The target is the phage gp6-like head-tail connector protein.

Target sequence: MSDLLNKVKANLILEHNEDDELLERLILAALSYAESYQHLSSKYYSEHEMPPTTEQAVIMLASNFYESRDGSTGGFFADNVNASKQVWETVNLLLRLDRRWQV

Starting minibinder: SDIANMTPEDIAAELRYLSGARPEIEENIRDVKRALSLTERTGVLSQAVVDVLKSELKYLQDTYPKVLARMAALN

The two are predicted to dock like this:
Amino acid sequence: MSDLLNKVKANLILEHNEDDELLERLILAALSYAESYQHLSSKYYSEHEMPPTTEQAVIMLASNFYESRDGSTGGFFADNVNASKQVWETVNLLLRLDRRWQV
Amino acid sequence: SDIANMTPEDIAAELRYLSGARPEIEENIRDVKRALSLTERTGVLSQAVVDVLKSELKYLQDTYPKVLARMAALN
């Protein structure tokens, strides 16, 4: 968790600690999304190592959550619709690489 | 065999799961092929990432026909 927090802060070029608690919550939300997308149990990545592609997706998604909520929320995506779409598409692509099915 | 021991409810549940899995696997195959094609043209992704993509494509291409065969057996 704290290692992932530092990676997200580095991705955001964030040099203060004022939002660490918020970022931890956003990271948990991003992890939950990734686990659901990949057909994994709740909190799977609290017990298992993330593949590099999944880790990158989680970092990107948590960063996007942070930037989308901070000071610009006149309608969730009014200012950054195309950028947000691009981030989500990239996140989902990275997460799909690690999906598995039981057959 | 194992299908002979399934209730109608079990069969329906598995068909729902496979019906969801089928388009997800198709989507993944398209995405991996697109990423490999872009890498060949641009060189943006490292060889390590290319190797992961190739391994993933093999997994998907091996898995897809199994999904189709299982759906056919349950119908």

All structures and binding outcomes described here were computed, not measured experimentally.

## Step 1

V32L+E56Y+K66L was predicted to weaken binding relative to the starting design, which served as the template (the best design so far). Binder E56 had formed a salt bridge with target R100 and packed against L97, while binder K66 lay against target V103 and V32 grazed L97. Tyrosine removed the charge at position 56 and added bulk, but the variant had no reliable pose to show which edit mattered.

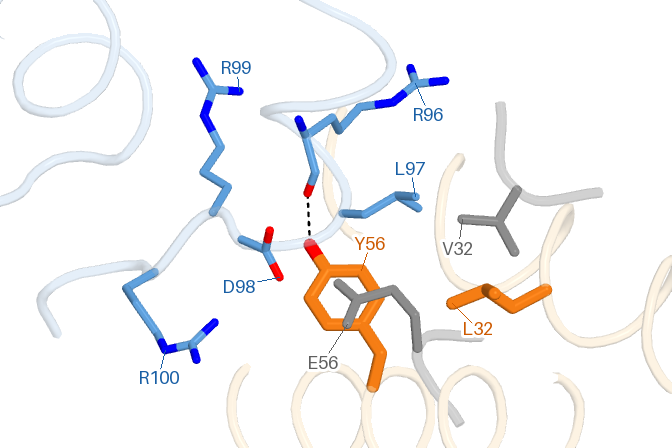
E56Y and V32L are shown near target R96 to R100, with old side chains in gray, new ones in orange and target residues in blue. In every panel, a dashed line is a polar contact in that particular model; the text follows the consensus of the predictions, so the two can differ.

## Step 2

The A21V+V32A variant's predicted affinity probably sank below the template's. Binder A21 had rested against target W101, where a branched valine may have been too large. Alanine at position 32 also shortened a side chain that only just reached target L97. The variant could not be placed with confidence.

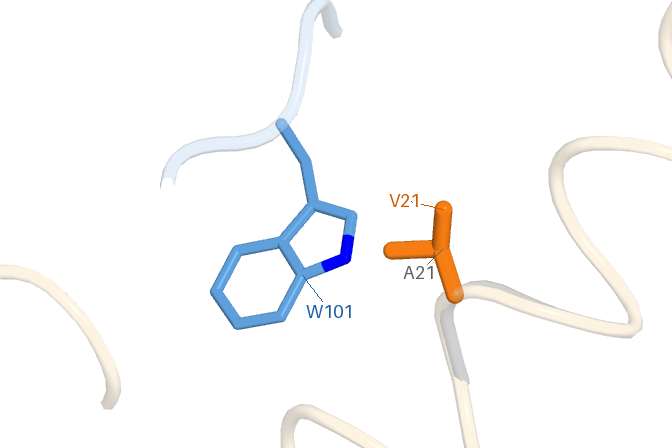
A21V is shown beside target W101, with the variant laid onto the earlier pose.

## Step 3

Binding to the target under E24R+I25V+E27N was predicted to be impaired. Binder E24 had hydrogen-bonded to target H39 and W101 and paired with R99, while E27 formed salt bridges with target R96 and R99. The edits removed both negative charges and shortened binder I25 where it met W101. Any of these changes could have contributed to the loss of a dependable pose.

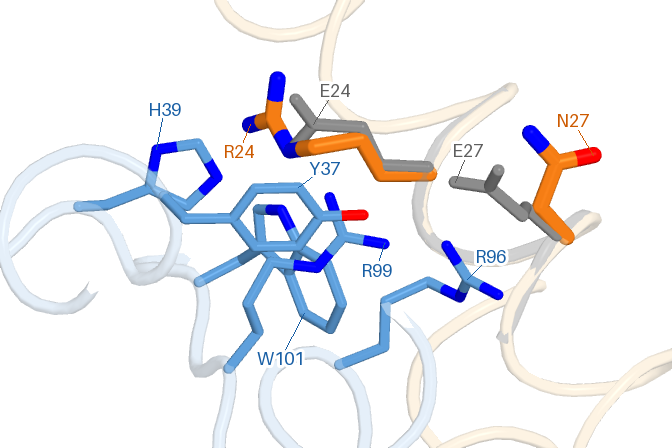
E24R and E27N are laid onto the earlier pose near target Y37, H39, R96, R99 and W101.

## Step 4

Carrying E24D+D31W+K66Q, the modelled complex appeared less stable than the template's, and its geometry was uncertain. Aspartate kept the charge of binder E24 but had less reach toward target H39, R99 and W101. Tryptophan replaced binder D31, which had paired with target R96 and packed on L93, with a large neutral ring. K66Q altered a contact with target V103.

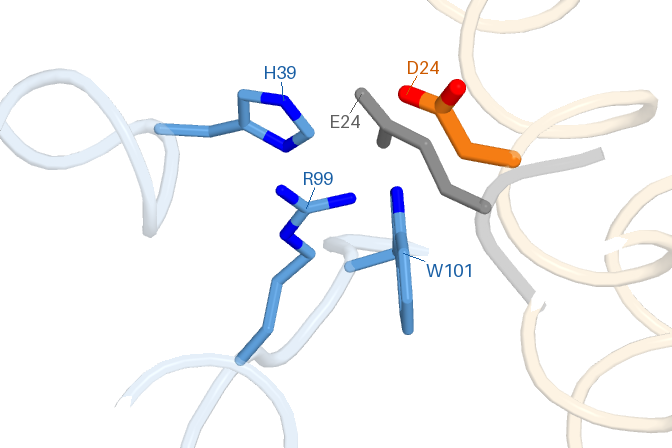
E24D is shown with target H39, R99 and W101.

## Step 5

V32T+T39N+S46T was predicted to weaken binding, and no trustworthy pose emerged. Binder V32 had only brushed target L97, and binder T39 and S46 had made no steady contact with the target. These sparse contacts did not explain the result.

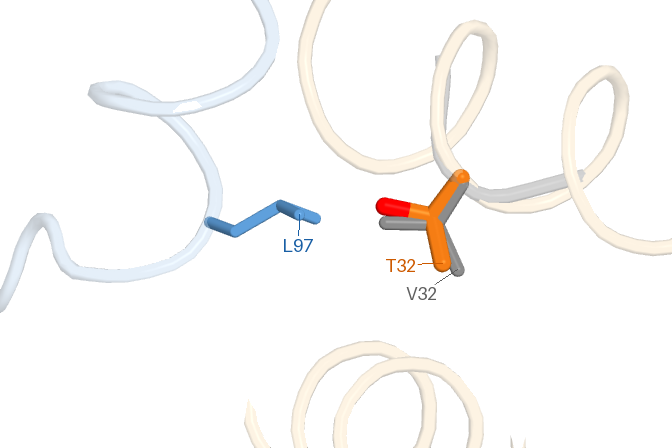
V32T is laid onto the earlier pose beside target L97.

## Step 6

The Y17H+T63I variant's computed affinity probably fell below the template's. Binder Y17 had packed on target Q102 and hydrogen-bonded to its backbone, a bond that the shorter histidine might not reach. Binder T63 had been in marginal contact with target V103. Neither new side chain could be located reliably against the target.

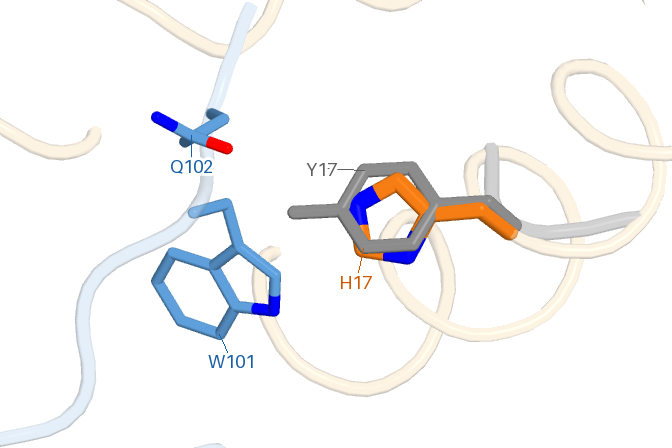
Y17H is laid onto the earlier pose near target W101 and Q102.

## Step 7

Under L18I+E24Y, predicted binding was impaired and the arrangement of the chains was unresolved. Binder L18 had scarcely reached target V103, whereas E24 had engaged target H39, R99 and W101. Tyrosine could not form the salt bridge to R99, making it the likelier cause, although it was not tested alone.

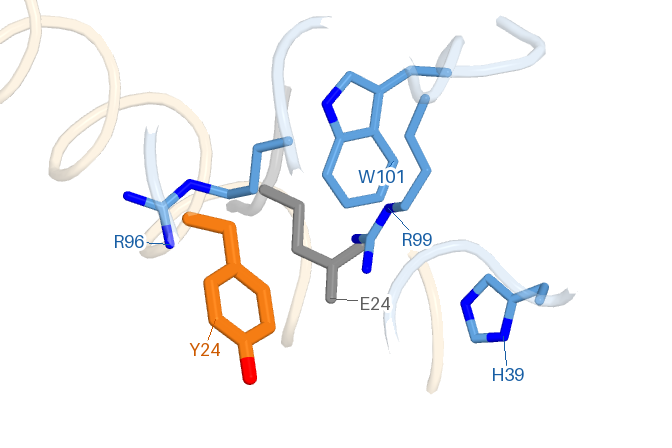
E24Y is shown with target H39, R96, R99 and W101.

## Step 8

With Y17D+E24A+L60I, the predicted complex appeared less stable than the template's and lacked a well-defined pose. The edits removed the binder ring that lay on target Q102 and the carboxylate that paired with target R99. They also reshaped binder L60, which had packed on target W101. All three thus affected the grip on the target's C-terminal tail.

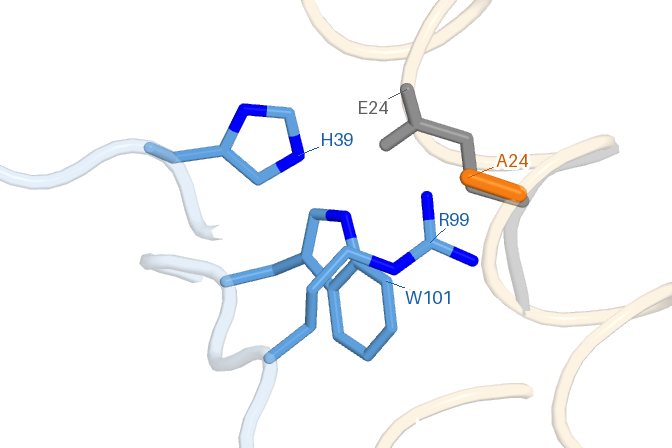
E24A is laid onto the earlier pose near target H39, R99 and W101.

## Step 9

Y17F+I25V+E56Q was expected to weaken binding. Each edit was conservative, but each took something from the binder: the hydroxyl available to the target Q102 backbone, some bulk against target W101, and the charge facing target R100. Without a credible pose, their effects could not be separated, and the starting design remained the template.

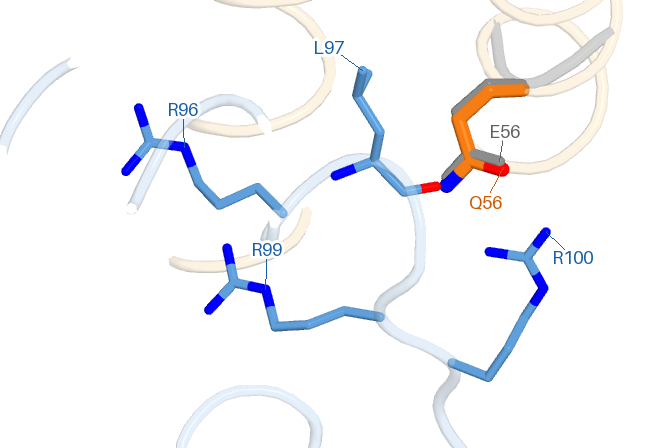
E56Q is laid onto the earlier pose near target R96, L97, R99 and R100.

## Step 10

The P23V+E27R+K58A variant's predicted affinity probably rose far above the template's, and the variant became the new template. Binder R27 still packed on target R96, but placed a like charge beside it where E27 had formed salt bridges with R96 and R99. Binder positions 23 and 58 made no steady target contact before or after.

The pose shifted. Binder V32 now packed on target L93 and L97, and binder N28 on L97. Binder E24 lost its hydrogen bonds to target H39 and W101 and its packing on R99, but kept the salt bridge. Better hydrophobic packing may have outweighed the polar losses, and removing a proline may have steadied the binder's first helix. No single edit could be credited.

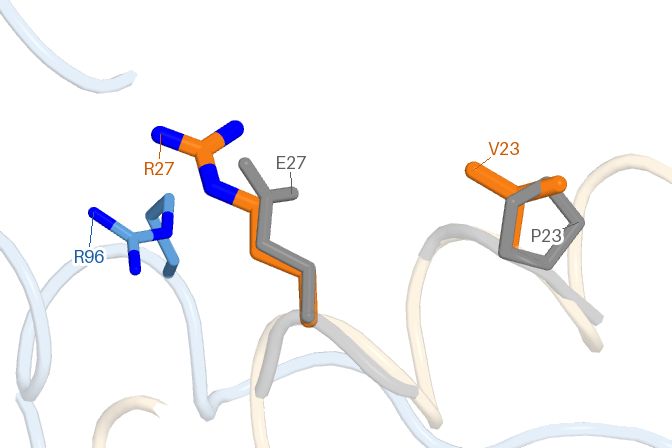
E27R and P23V are shown with target R96, with the old binder laid onto the new pose.

## Step 11

Binding under R27E+T39N was predicted to be severely impaired, with no reliable pose. Binder T39 had only grazed target Q86, while R27 had packed on target R96. Restoring glutamate should have suited that arginine electrostatically, so charge pairing did not explain the result. The shifted pose may have depended on R27.

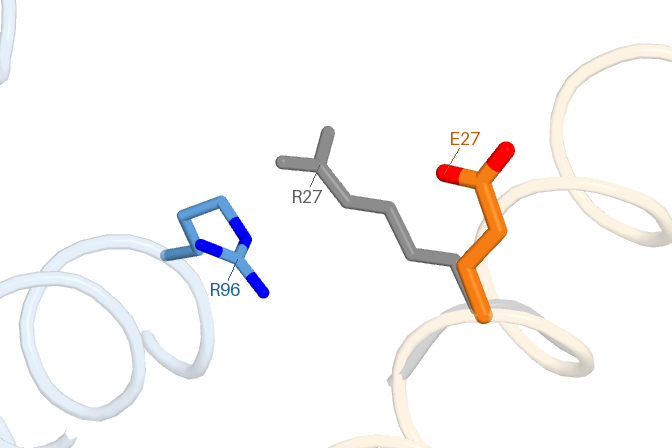
R27E is laid onto the earlier pose beside target R96.

## Step 12

Carrying A21R+R27E+D31E, the modelled complex appeared far less stable than the template's and could not be confidently assembled. Besides replacing binder R27 again, the edits put a long, charged side chain where A21 had met target W101. They also lengthened binder D31, which had packed on target L93 and paired with R96. Crowding at either site was plausible.

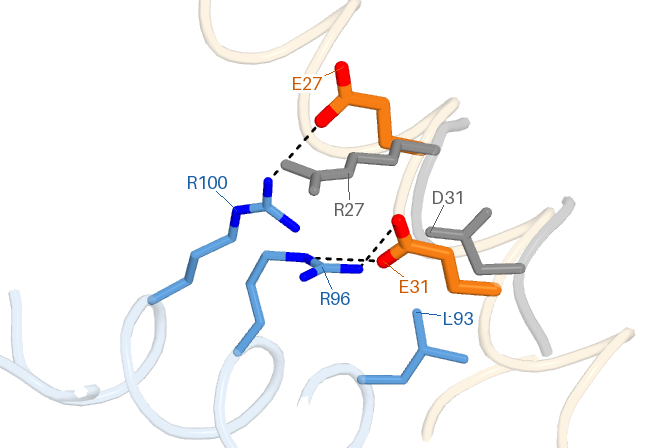
D31E and R27E are shown with target L93, R96 and R100.

## Step 13

I25L+E56S improved predicted binding and was carried into the template. Binder L25 packed on target W101, as isoleucine had. Binder S56 kept the contact with target L97 but gave up the packing on T53 and the salt bridge with R100, while binder N28 gained a hydrogen bond to target R96. The R100 salt bridge was therefore dispensable here. A smaller residue at 56, or leucine's different shape at 25, may have let the helices settle better.

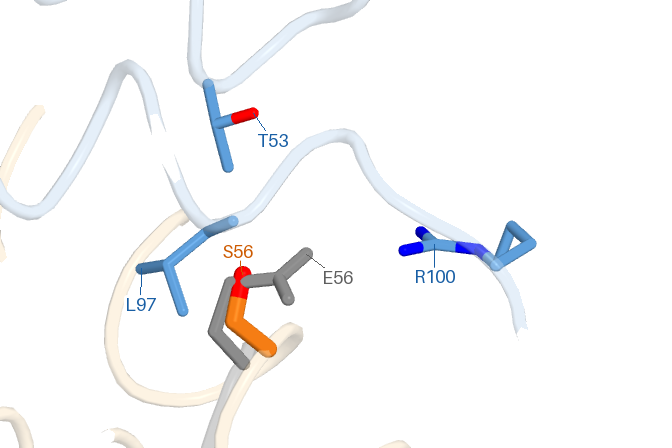
E56S is shown with target T53, L97 and R100.

## Step 14

The E24Y+A35V variant's computed affinity probably dropped far below the template's, and its pose was uncertain. Binder E24 had still paired with target R99 and packed on W101, whereas A35 had only skimmed target L93. As in step 7, loss of the glutamate was the likelier explanation.

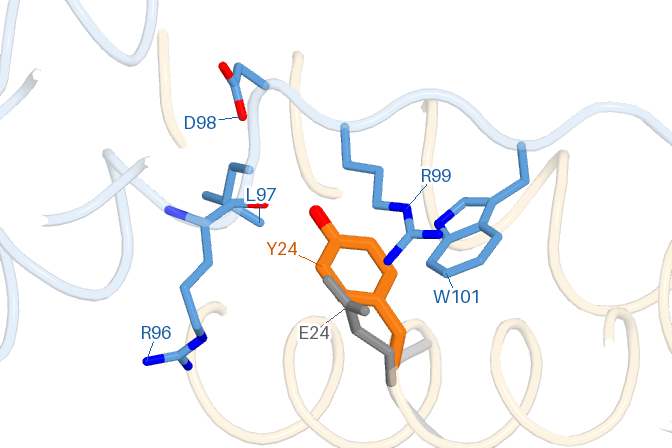
E24Y is laid onto the earlier pose near target R96, L97, D98, R99 and W101.

## Step 15

Under E24V+R27F+L53I, modelled binding was greatly impaired. Valine removed the binder's salt bridge to target R99, phenylalanine replaced the arginine lying against target R96, and isoleucine reshaped the contact with target L94. No convincing pose remained, so relieving the like-charge pairing at binder position 27 was not enough to offset the other changes.

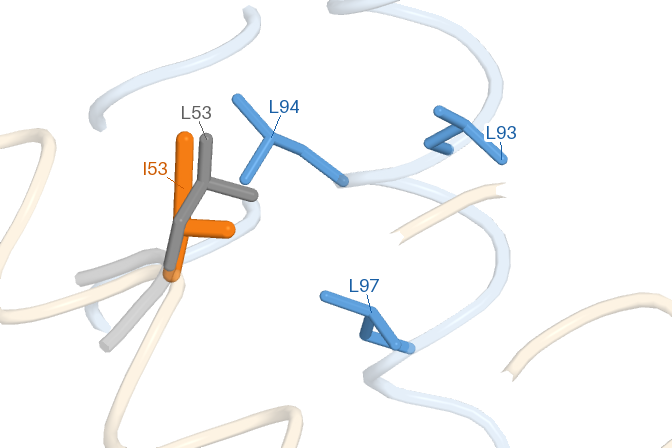
L53I is shown with target L93, L94 and L97.

## Step 16

With L38E+T39N+S55E, the predicted complex appeared more stable than the template's, and all three edits were kept. Binder L38 had hardly reached target Q86, but E38 packed against it, despite lying near the like charge of target E89. Binder T42 gained both packing and a hydrogen bond with Q86, so the benefit may have come from this polar patch. Binder N39 remained marginal and E55 made no steady contact. The tolerance of T39N here pointed to R27E as the likelier liability in step 11.

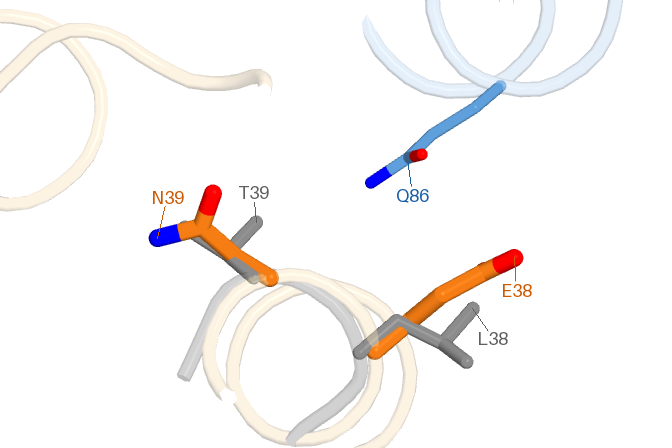
L38E and T39N are shown with target Q86.

## Step 17

L25I+V52F+T63V was predicted to weaken binding. Binder I25 still packed on target W101, and F52 met the same target residues as valine had: P52, T53 and Q56. Binder V63 packed on W101, which threonine had only brushed. Elsewhere, binder L53 moved from target L94 to L93, and binder V67 lost target V103. The bulkier phenylalanine may have displaced the second helix, although reversing I25L could also have contributed.

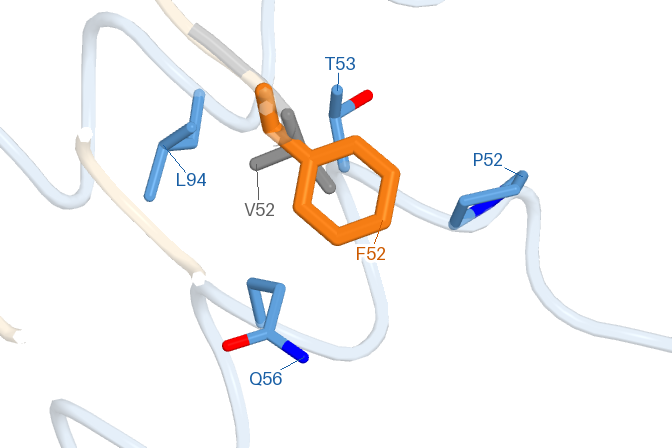
V52F is shown with target P52, T53, Q56 and L94.

## Step 18

The Y17F+D31F+T63S variant's expected affinity probably sank far below the template's, with no dependable pose. Binder Y17 had packed on target W101 and bonded to the Q102 backbone, and D31 had paired with target R96. Phenylalanine could supply neither polar interaction, which likely mattered more than shortening binder T63 at the edge of target W101 and V103.

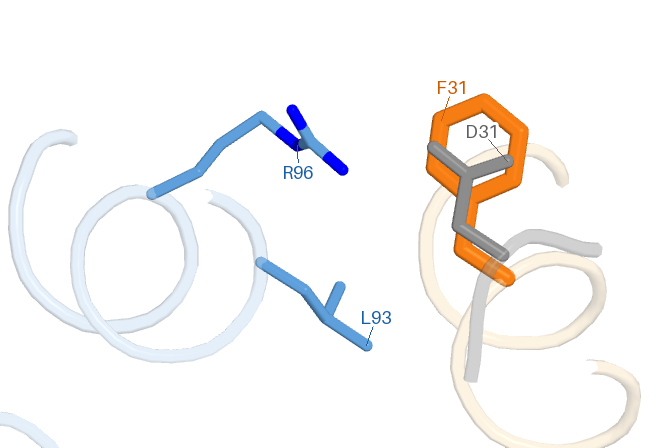
D31F is shown with target L93 and R96.

## Step 19

Binding under V32T+A35V+V44I was predicted to be roughly preserved, and the template was unchanged. Binder T32 only grazed target L93 and L97, where valine had packed, but V35 gained packing on target T90 and L93. Binder I44 kept the contact with target Q86, and binder R34 gained a salt bridge with target E89. Gains and losses may have cancelled. The tolerance of A35V here further implicated E24Y in step 14.

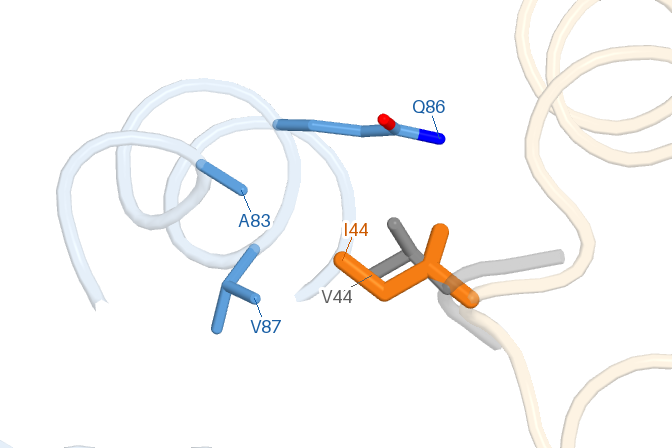
V44I is shown with target A83, Q86 and V87.

## Final design and target preferences

The best design came from step 16 and carried P23V+I25L+E27R+L38E+T39N+S55E+E56S+K58A. It had a confidently modelled interface and was predicted to bind far better than the starting design.

Final sequence: SDIANMTPEDIAAELRYLSGARVELERNIRDVKRALSENERTGVLSQAVVDVLKESLAYLQDTYPKVLARMAALN

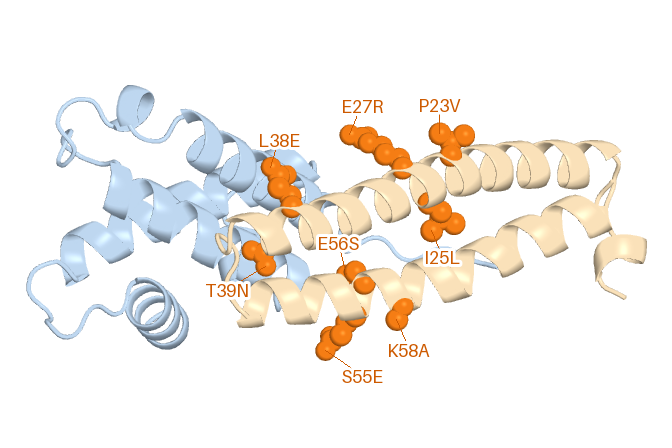
The final complex is shown with the target in pale blue, the binder in pale orange and side chains that differ from the start as orange spheres.

The predictions favored a binder that enclosed target W101 with a small residue at 21, leucine at 25 and tyrosines at 17 and 59, which also hydrogen-bonded to the tail's backbone. They favored glutamate at binder 24 for target R99, and aspartate at 31 and asparagine at 28 for target R96. Arginine at binder 27 was favored despite its charge. Aliphatic side chains at binder 32 and 53 covered target L93, L94 and L97, while a small serine sufficed at 56. Polar E38 and T42 on the binder suited target Q86.

The changes to avoid were replacing binder Y17, E24, R27 or D31, enlarging A21, and placing aromatic bulk at 52 or 56. Because every edit was tested in combination, these preferences remained inferences from the predictions.